Side-chain requirements of a minibinder against ribosomal RNA small subunit methyltransferase E

A surface of strands and proline-rich loops poses a mixed chemical problem. Proline rings and methionine side chains present nonpolar patches, but beside them lie backbone groups and charged side chains that are costly to take out of water. The site considered here, on ribosomal RNA small subunit methyltransferase E from Spirochaetota, is such a surface, and its partner is a 76-residue minibinder. All structures are computed, and every statement about binding is a prediction from the modelled interface, not a measurement.

The target sequence is: MNIILFDGDGFFPPRDPRYLHIKKILRKNAGDSFRCGMRNGPEGTAFIRSLDEQGLCFDFTPERPMRPLFPAHLIIGFPRPIQLKRLLRDVASLGVSSVTLTGTELGEKSYRDSTLVDRGAAAAALEEGCVQAGGTAIPRLEMTDTLKEAVALYSAFPSAGILLDTAGSAGSLLKAPLAGITAENPLVMAIGSERGWTAGERAFFAESGYRTYSLGPRILRTETAATAAIALALAGAGFWEENR

The starting design is: MSAFERKRRERVRRVAAEFAEEFVRNYKRFGLTAEKVFEFLLEFARLRSPKYFPDLSPDNPLYHELREAVRRAYNA

Here is the predicted structure of the unmutated complex.
């Protein structure tokens, strides 16, 4: 855990996981400090005033604004629920700006229904990825019943999105115009559920102006495809050329 | 001033106005002054859009326009 997030006042009660982590893992006491930040807010340093059986009290000093997320967005067909937590943690740690989970023609309705019931766990998985990466900016999570609704969420973007698929691809994702991705020209990439896209869905993406690219010659699980696609897009856009 | 430079200034002004309320809401509650909130906004803008938000100095009129946008949101 590279940053501890909080809301409100600087207090963690004794049963709070953050109290336990600071006391037992980090082995901190009164007079010590730890890295701290507010969700979608400043990063800084917490200075422990007291740590006892009644709780941990600290004073927070904001030192920097939140670091912005990268201008990359994902549309993903509802995956198997067991894969979703890992997928969301990994893409959040990479710093995506948003994830939209959508119903698809071939997708299991039960995956959508299970995820809708447990959307708090999905939001928590995104936060966990940000905490591990040391950031305070949290990716936006959206859920839609249909692909049309998901695509509409990004229709104001100046550039066309990318469909990740082998069928009808223009070639490797490395050949896409990734150098043009900026906060003013953000990218959305669509990745199918485990059962992929139908011909009708591919036609809809084409009508919506999406270009199709592949992640190479091997079949990738959805979670692997999402992580690889974001990494390639960020590198291709130049976000990894210097320490930021 | 060229048309390109005028359009760039308008974009910077728009960005500041769009985010000033959020920054004030997220940062005012720590007792930060409007000036410190403005400093954080400048750093965030450079990190987010370095191509369009070069390091601005007080000699640049856009610096003062961004500062006033934050002050208006802070005092609203």
């Amino acid at each position: 855990m590279n940053i501890i997030l909080f809301d409100g006042d600087g207090f963690f009660p004794p049963r709070d996981p953050r109290y336990l982590h600071i006391k037992k893992i980090l082995r901190k006491n009164a007079g010590d400090s730890f890295r701290c930040g507010m969700r979608n807010g400043p990063e800084g340093t917490a200075f422990i005033r007291s740590l006892d059986e009644q709780g941990l009290c600290f004073d927070f000093t904001p030192e920097r604004p939140m670091r912005p997320l990268f201008p990359a967005h994902l549309i993903i067909g509802f995956p198997r629920p067991i894969q979703l937590k890992r997928l969301l943690r990994d893409v959040a740690s990479l710093g995506v700006s948003s994830v939209t989970l959508t119903g698809t023609e071939l997708g299991e309705k039960s995956y959508r229904d299970s995820t809708l019931v447990d959307r708090g766990a999905a939001a928590a998985a995104l936060e966990e990825g940000c905490v591990q990466a040391g950031g305070t900016a949290i990716p936006r999570l959206e859920m839609t019943d249909t692909l049309k609704e998901a695509v509409a969420l990004y229709s104001a973007f100046p550039s066309a999105g990318i469909l990740l698929d082998t069928a009808g691809s223009a070639g490797s994702l490395l050949k896409a115009p990734l150098a043009g991705i900026t906060a003013e020209n953000p990218l959305v990439m669509a990745i199918g559920s485990e059962r992929g896209w139908t011909a009708g869905e591919r036609a809809f993406f084409a009508e919506s102006g999406y270009r199709t690219y592949s992640l190479g010659p091997r079949i990738l699980r959805t979670e692997t495809a999402a992580t690889a696609a974001i990494a390639l897009a960020l590198a291709g856009a130049g976000f990894w050329e210097e320490n930021r | 001033m060229s048309a390109f430079e005028r359009k760039r200034r308008e974009r910077v002004r728009r960005v500041a106005a769009e985010f000033a309320e959020e920054f004030v809401r997220n940062y005012k509650r720590f007792g930060l002054t409007a000036e410190k909130v403005f400093e954080f906004l400048l750093e965030f803008a450079r990190l987010r859009s370095p191509k369009y938000f070069p390091d601005l100095s007080p000699d640049n009129p856009l610096y003062h326009e961004l500062r006033e946008a934050v002050r208006r949101a802070y005092n609203a």

Each variant is built on the best design so far and compared with it, and all mutations are in the binder. The first variant changes Phe23 to Tyr and Tyr27 to Phe in helix 1. Phe23 only grazes target Pro65, while Tyr27 rests against target Pro42 and Pro65 and hydrogen-bonds to the backbone of Met66. The pair is predicted to be severely damaging. Tyr23 skims target Gly41 and Met66, and Phe27 lies against Pro42 and Pro62. The lost hydrogen bond may contribute, but so may the added hydroxyl at position 23.

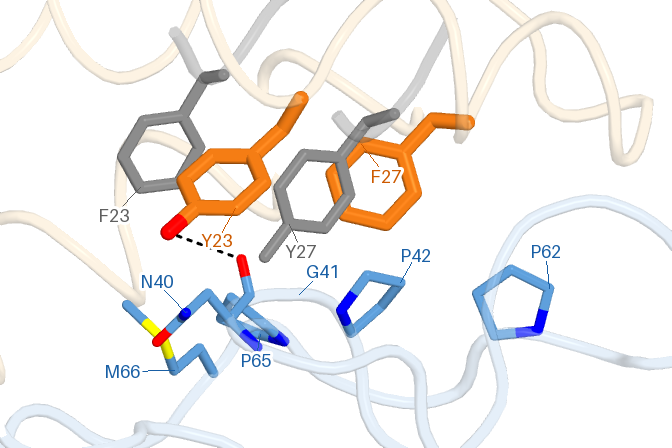
Tyr27 to Phe and Phe23 to Tyr, with old side chains in gray, new ones in orange, and target residues including Pro42, Pro62, Pro65 and Met66 in blue. These views use one predicted model apiece and draw its polar contacts as dashes; a bond that most other predictions lack is treated as absent in the text.

In the loop after helix 1, Arg29 leans on target Met38. Mutating Arg29 to Pro is predicted to be highly damaging, and the binder can no longer be placed reliably. Proline restricts the backbone and lacks an amide hydrogen, so it may distort the loop.

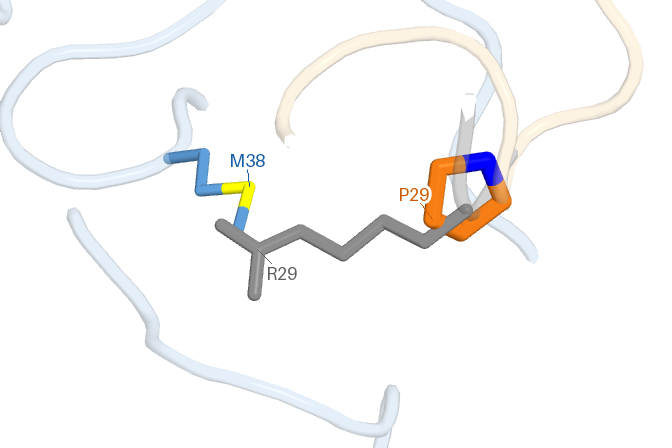
Arg29 to Pro, shown with target Met38.

Arg48 to Glu reverses the charge of a helix 2 residue that touches target Pro68 and Ala183. The change is predicted to be damaging. Glutamate keeps both contacts, so the cause may be electrostatic, perhaps repulsion from nearby target Glu184.

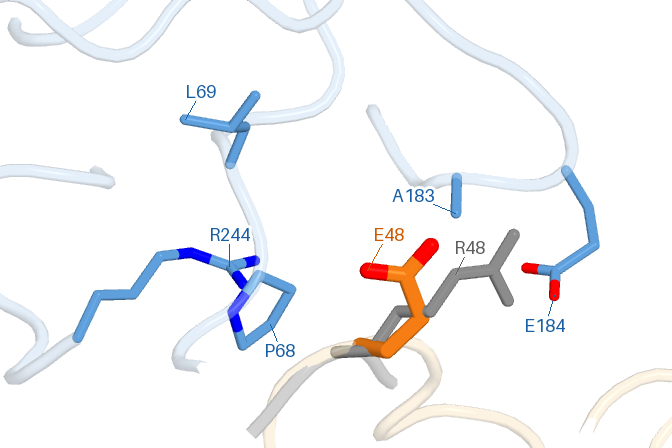
Arg48 to Glu, with target Pro68, Ala183 and Glu184.

Tyr27 to Ile replaces the ring that meets target Pro42 and Pro65, along with its hydrogen bond to the Met66 backbone. This variant is predicted to be damaging. Ile27 makes no consistent contact, although binder Asn26 gains one with target Met38. The short, branched side chain probably cannot reach the prolines.

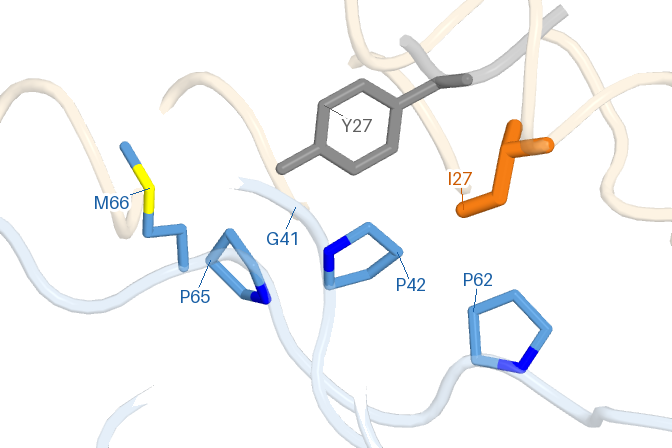
Tyr27 to Ile, with target Pro42, Pro62, Pro65 and Met66.

Phe44, in helix 2, covers target Pro65, Met66 and Pro68. The mutation Phe44 to Met is predicted to be severely damaging, and no dependable binding arrangement emerges. Methionine is also nonpolar, which suggests that this patch needs the flat, rigid face of a ring.

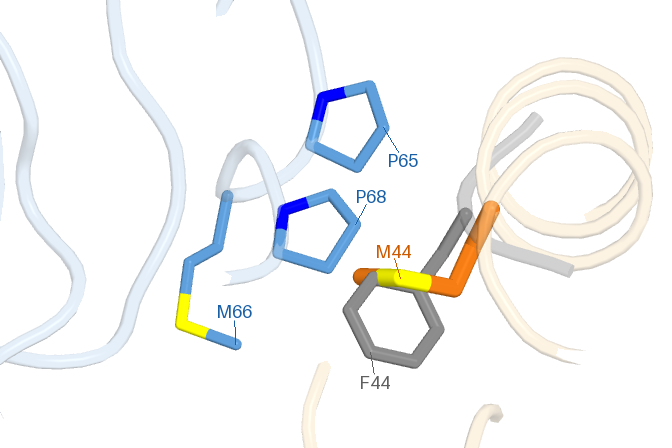
Phe44 to Met, beside target Pro65, Met66 and Pro68.

Another variant combines Glu43 to Phe with Tyr52 to Lys. Glu43, in helix 2, forms a salt bridge with target Arg64 and touches Pro65, while Tyr52, in the following loop, lies against target Glu184. Together the mutations are predicted to be highly damaging. The binder's position becomes uncertain, and the loss of either the charge pair or the tyrosine packing could be responsible.

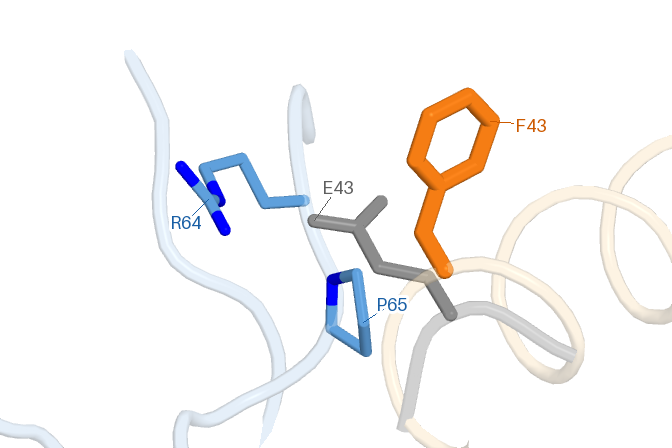
Glu43 to Phe, with the variant laid onto the earlier design's pose beside target Arg64 and Pro65.

Leu32 to Asn puts an amide in the loop between helices 1 and 2, where leucine contacts target Pro62. It is predicted to be damaging. The binder adopts a different pose, in which Asn32 just reaches target Ala183. A nonpolar residue here may help to hold the loop in its original position.

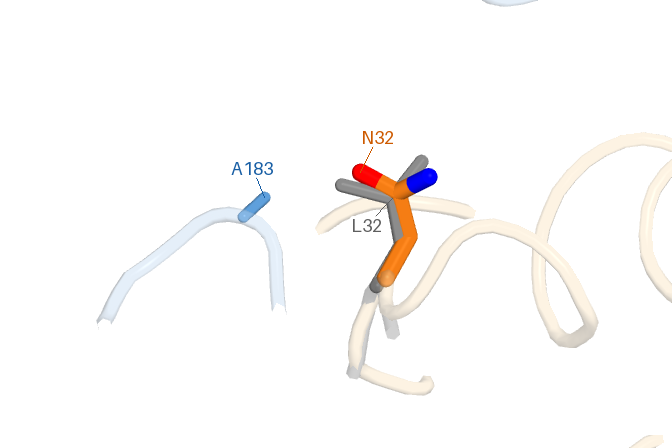
Leu32 to Asn near target Ala183, with the old binder laid onto the new pose.

Phe30 to Tyr is next paired with Phe40 to Leu. The loop residue Phe30 sits against target Met38, Phe60 and Pro62, and Phe40 in helix 2 runs along target Pro62, Glu63, Arg64 and Pro65. The combination is predicted to be severely damaging and yields no trustworthy model of the complex. Leucine may cover that stretch poorly, although this variant alone cannot apportion the loss.

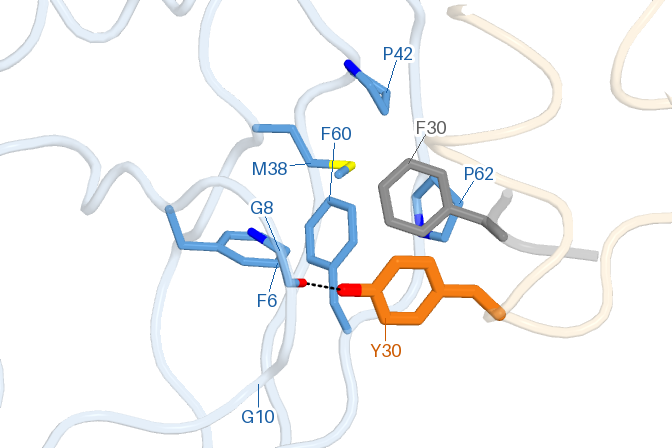
Phe30 to Tyr, with target residues including Gly8, Met38, Phe60 and Pro62.

A related variant joins Phe40 to Leu with Leu47 to Arg. Phe40 spans target Pro62 through Pro65, and Leu47, further along helix 2, touches target Pro68 and hydrogen-bonds through its own backbone to target Arg244. The result is predicted to be highly damaging, with the binder's placement unresolved. Leu40 is a suspect because it recurs, but a new arginine near target Arg244 could also be repelled.

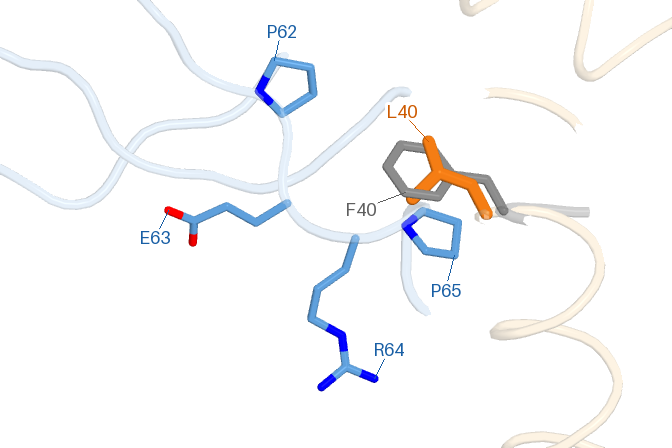
Phe40 to Leu, with the variant laid onto the earlier design's pose along target Pro62, Glu63, Arg64 and Pro65.

Just beyond helix 2, Ser49 hydrogen-bonds to target Glu184. Changing Ser49 to Met is predicted to be severely damaging, and the model settles on no clear pose. Methionine cannot replace the hydroxyl as a donor to the carboxylate, and it may also be too bulky.

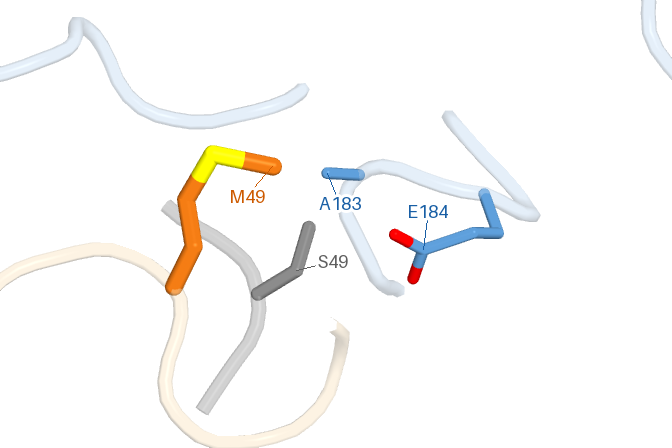
Ser49 to Met, with the variant laid onto the earlier design's pose near target Ala183 and Glu184.

Tyr27 to Ile and Phe40 to Trp together alter two rings that share target Pro65, the former also reaching Pro42 and Met66 and the latter Pro62 through Arg64. This pair is predicted to be highly damaging, and its contacts cannot be assigned reliably. Since Ile27 alone costs less, the larger tryptophan probably adds to the harm.

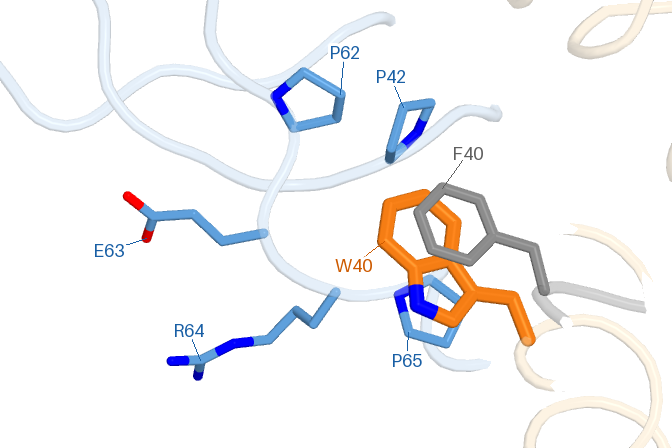
Phe40 to Trp, with target Pro42 and Pro62 through Pro65.

Within the loop, Phe30 to Tyr is combined with Leu32 to Val. Both original residues touch target Pro62, and Phe30 also meets target Met38 and Phe60. The variant is predicted to be advantageous, and both mutations are carried forward. Tyr30 stays against target Phe60 and Pro62 and adds a hydrogen bond to the Gly8 backbone, while Val32 only brushes Pro62. Elsewhere, binder Phe23 settles onto target Pro65, Asn26 gains target Met38, and Tyr27 shifts from target Pro65 to Pro62. Binder Phe40 loses target Pro62, and Glu43 loses its salt bridge. The new hydrogen bond is a plausible source of the gain, though it is not tested apart from Val32. The result also points to Leu40 as the liability in the earlier Tyr30 variant.

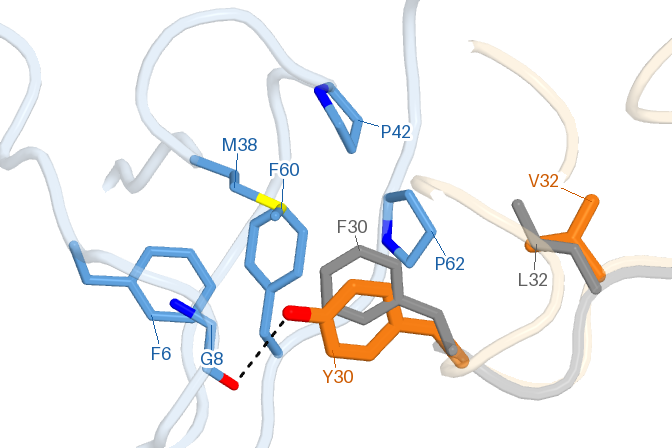
Phe30 to Tyr and Leu32 to Val, with target Gly8, Met38, Phe60 and Pro62.

On this background, Leu47 to Ala shortens a side chain that touches target Pro68, and Pro54 to Lys changes a loop residue with no lasting target contact. The two are predicted to be advantageous and become part of the best design so far. Ala47 still meets target Pro68, and Lys54 remains unengaged. Binder Arg11 gains contact with target Glu184, and Tyr30 with target Met38. Meanwhile, binder Asn26 loses its hydrogen bond to target Asn40, Arg48 leaves target Ala183, and Tyr52 leaves target Thr182. These mixed changes do not clearly explain the improvement.

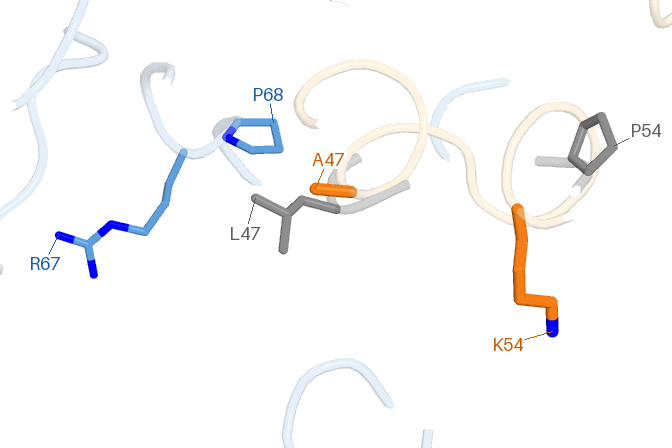
Leu47 to Ala and Pro54 to Lys, with target Arg67 and Pro68.

Glu43 to Val removes a side chain that touches target Pro65 and, in some models, pairs with Arg64. The mutation is predicted to be severely damaging, leaving no well-defined complex. Both nonpolar replacements at this position accompany large losses, so the charge may matter despite the intermittent salt bridge. Valine is also a poor helix former.

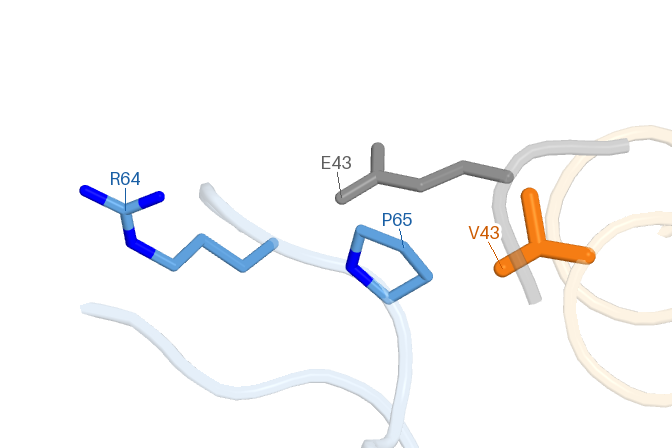
Glu43 to Val, beside target Arg64 and Pro65.

Glu22 to Leu is introduced along with Phe44 to Tyr. Glu22, in helix 1, makes only glancing contact with target Asn40 and Met66, whereas Phe44 covers target Pro65, Met66 and Pro68. The pair is predicted to be tolerated, with essentially no change, and is not retained. Leu22 grazes target Asn40, and Tyr44 preserves the contacts of phenylalanine, consistent with a need for an aromatic ring.

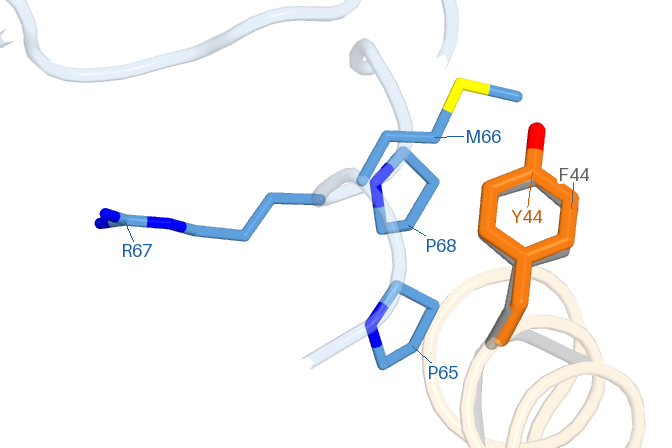
Phe44 to Tyr, with target Pro65, Met66, Arg67 and Pro68.

Phe23 to Arg replaces the helix 1 ring that now rests on target Pro65. It is predicted to be highly damaging. Arg23 merely skims target Met66, and binder Asn26 loses contact with target Pro42. Taken with the earlier Tyr23 variant, this suggests that the position favors a wholly nonpolar side chain.

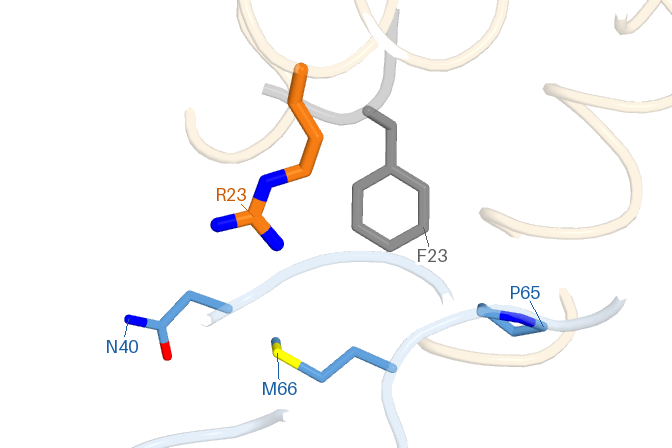
Phe23 to Arg, with target Asn40, Pro65 and Met66.

Phe44 to Ile exchanges the ring over target Pro65, Met66 and Pro68 for a branched aliphatic group. The exchange is predicted to be severely damaging, and the binder cannot be positioned with any certainty. As with methionine, hydrophobicity appears insufficient without the aromatic shape.

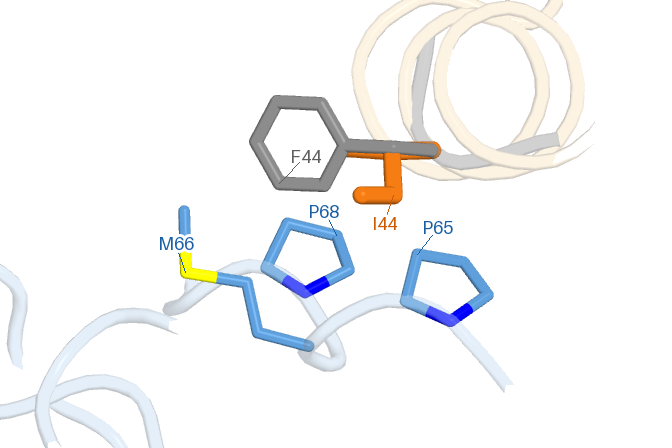
Phe44 to Ile, with the variant laid onto the earlier design's pose at target Pro65, Met66 and Pro68.

Arg11 to Val alters a helix 1 residue that lies against target Glu184 without forming a salt bridge. The mutation is predicted to be advantageous and is kept. Val11 maintains that contact, and binder Arg48 regains target Ala183. A compact side chain may let this end of the interface fit more closely.

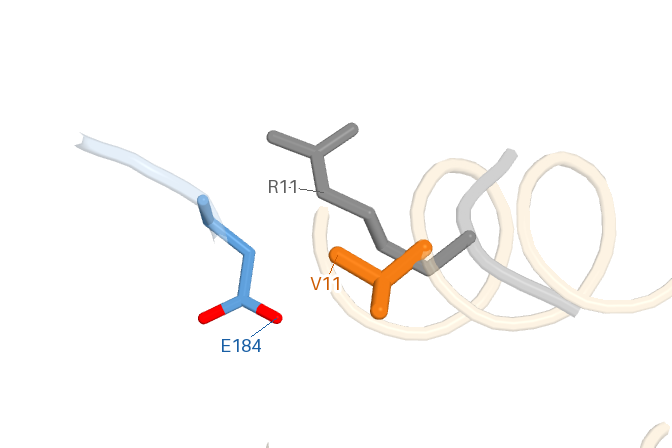
Arg11 to Val, beside target Glu184.

The best design overall carries Arg11 to Val, Phe30 to Tyr, Leu32 to Val, Leu47 to Ala and Pro54 to Lys. Relative to the start, this set is predicted to be strongly advantageous, and the interface is modelled with confidence.

Its sequence is: MSAFERKRREVVRRVAAEFAEEFVRNYKRYGVTAEKVFEFLLEFARARSPKYFKDLSPDNPLYHELREAVRRAYNA

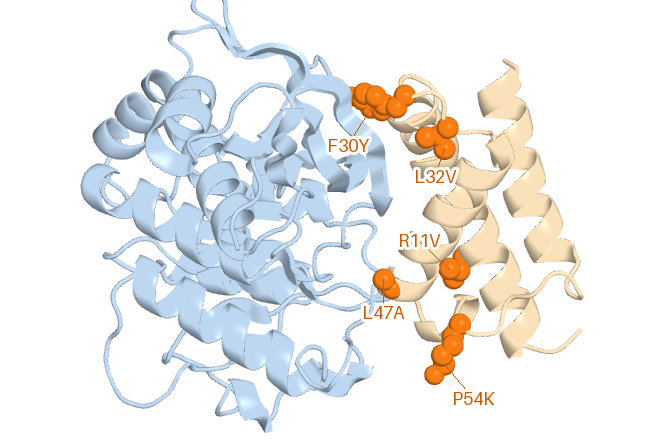
The whole final complex, with the target in pale blue, the binder in pale orange and the side chains that differ from the start as orange spheres.

The predictions favor a binder that lays aromatic rings over the target's prolines. Binder Phe23 meets target Pro65, Tyr27 meets target Pro42 and Pro62, and Phe40 follows target Glu63 through Pro65. Binder position 44 needs phenylalanine or tyrosine over target Pro65, Met66 and Pro68. Binder Tyr30, favored in company with Val32, both covers target Met38, Phe60 and Pro62 and hydrogen-bonds to the Gly8 backbone.

Around these rings, the predictions favor matched polar groups. In the final model, binder Asn26 again bonds to the backbone of target Asn40, Arg29 engages target Gly8 and forms a salt bridge with Asp9, and Ser49 bonds to target Glu184. Glutamate is preferred at binder position 43 and arginine at 48, while small nonpolar residues suffice at 11 and 47. The changes to avoid are aliphatic replacements at 27 or 44, arginine at 23, proline at 29, asparagine at 32, a nonpolar residue at 43 or 49, an acid at 48 and, on the evidence of paired mutations only, leucine or tryptophan at 40.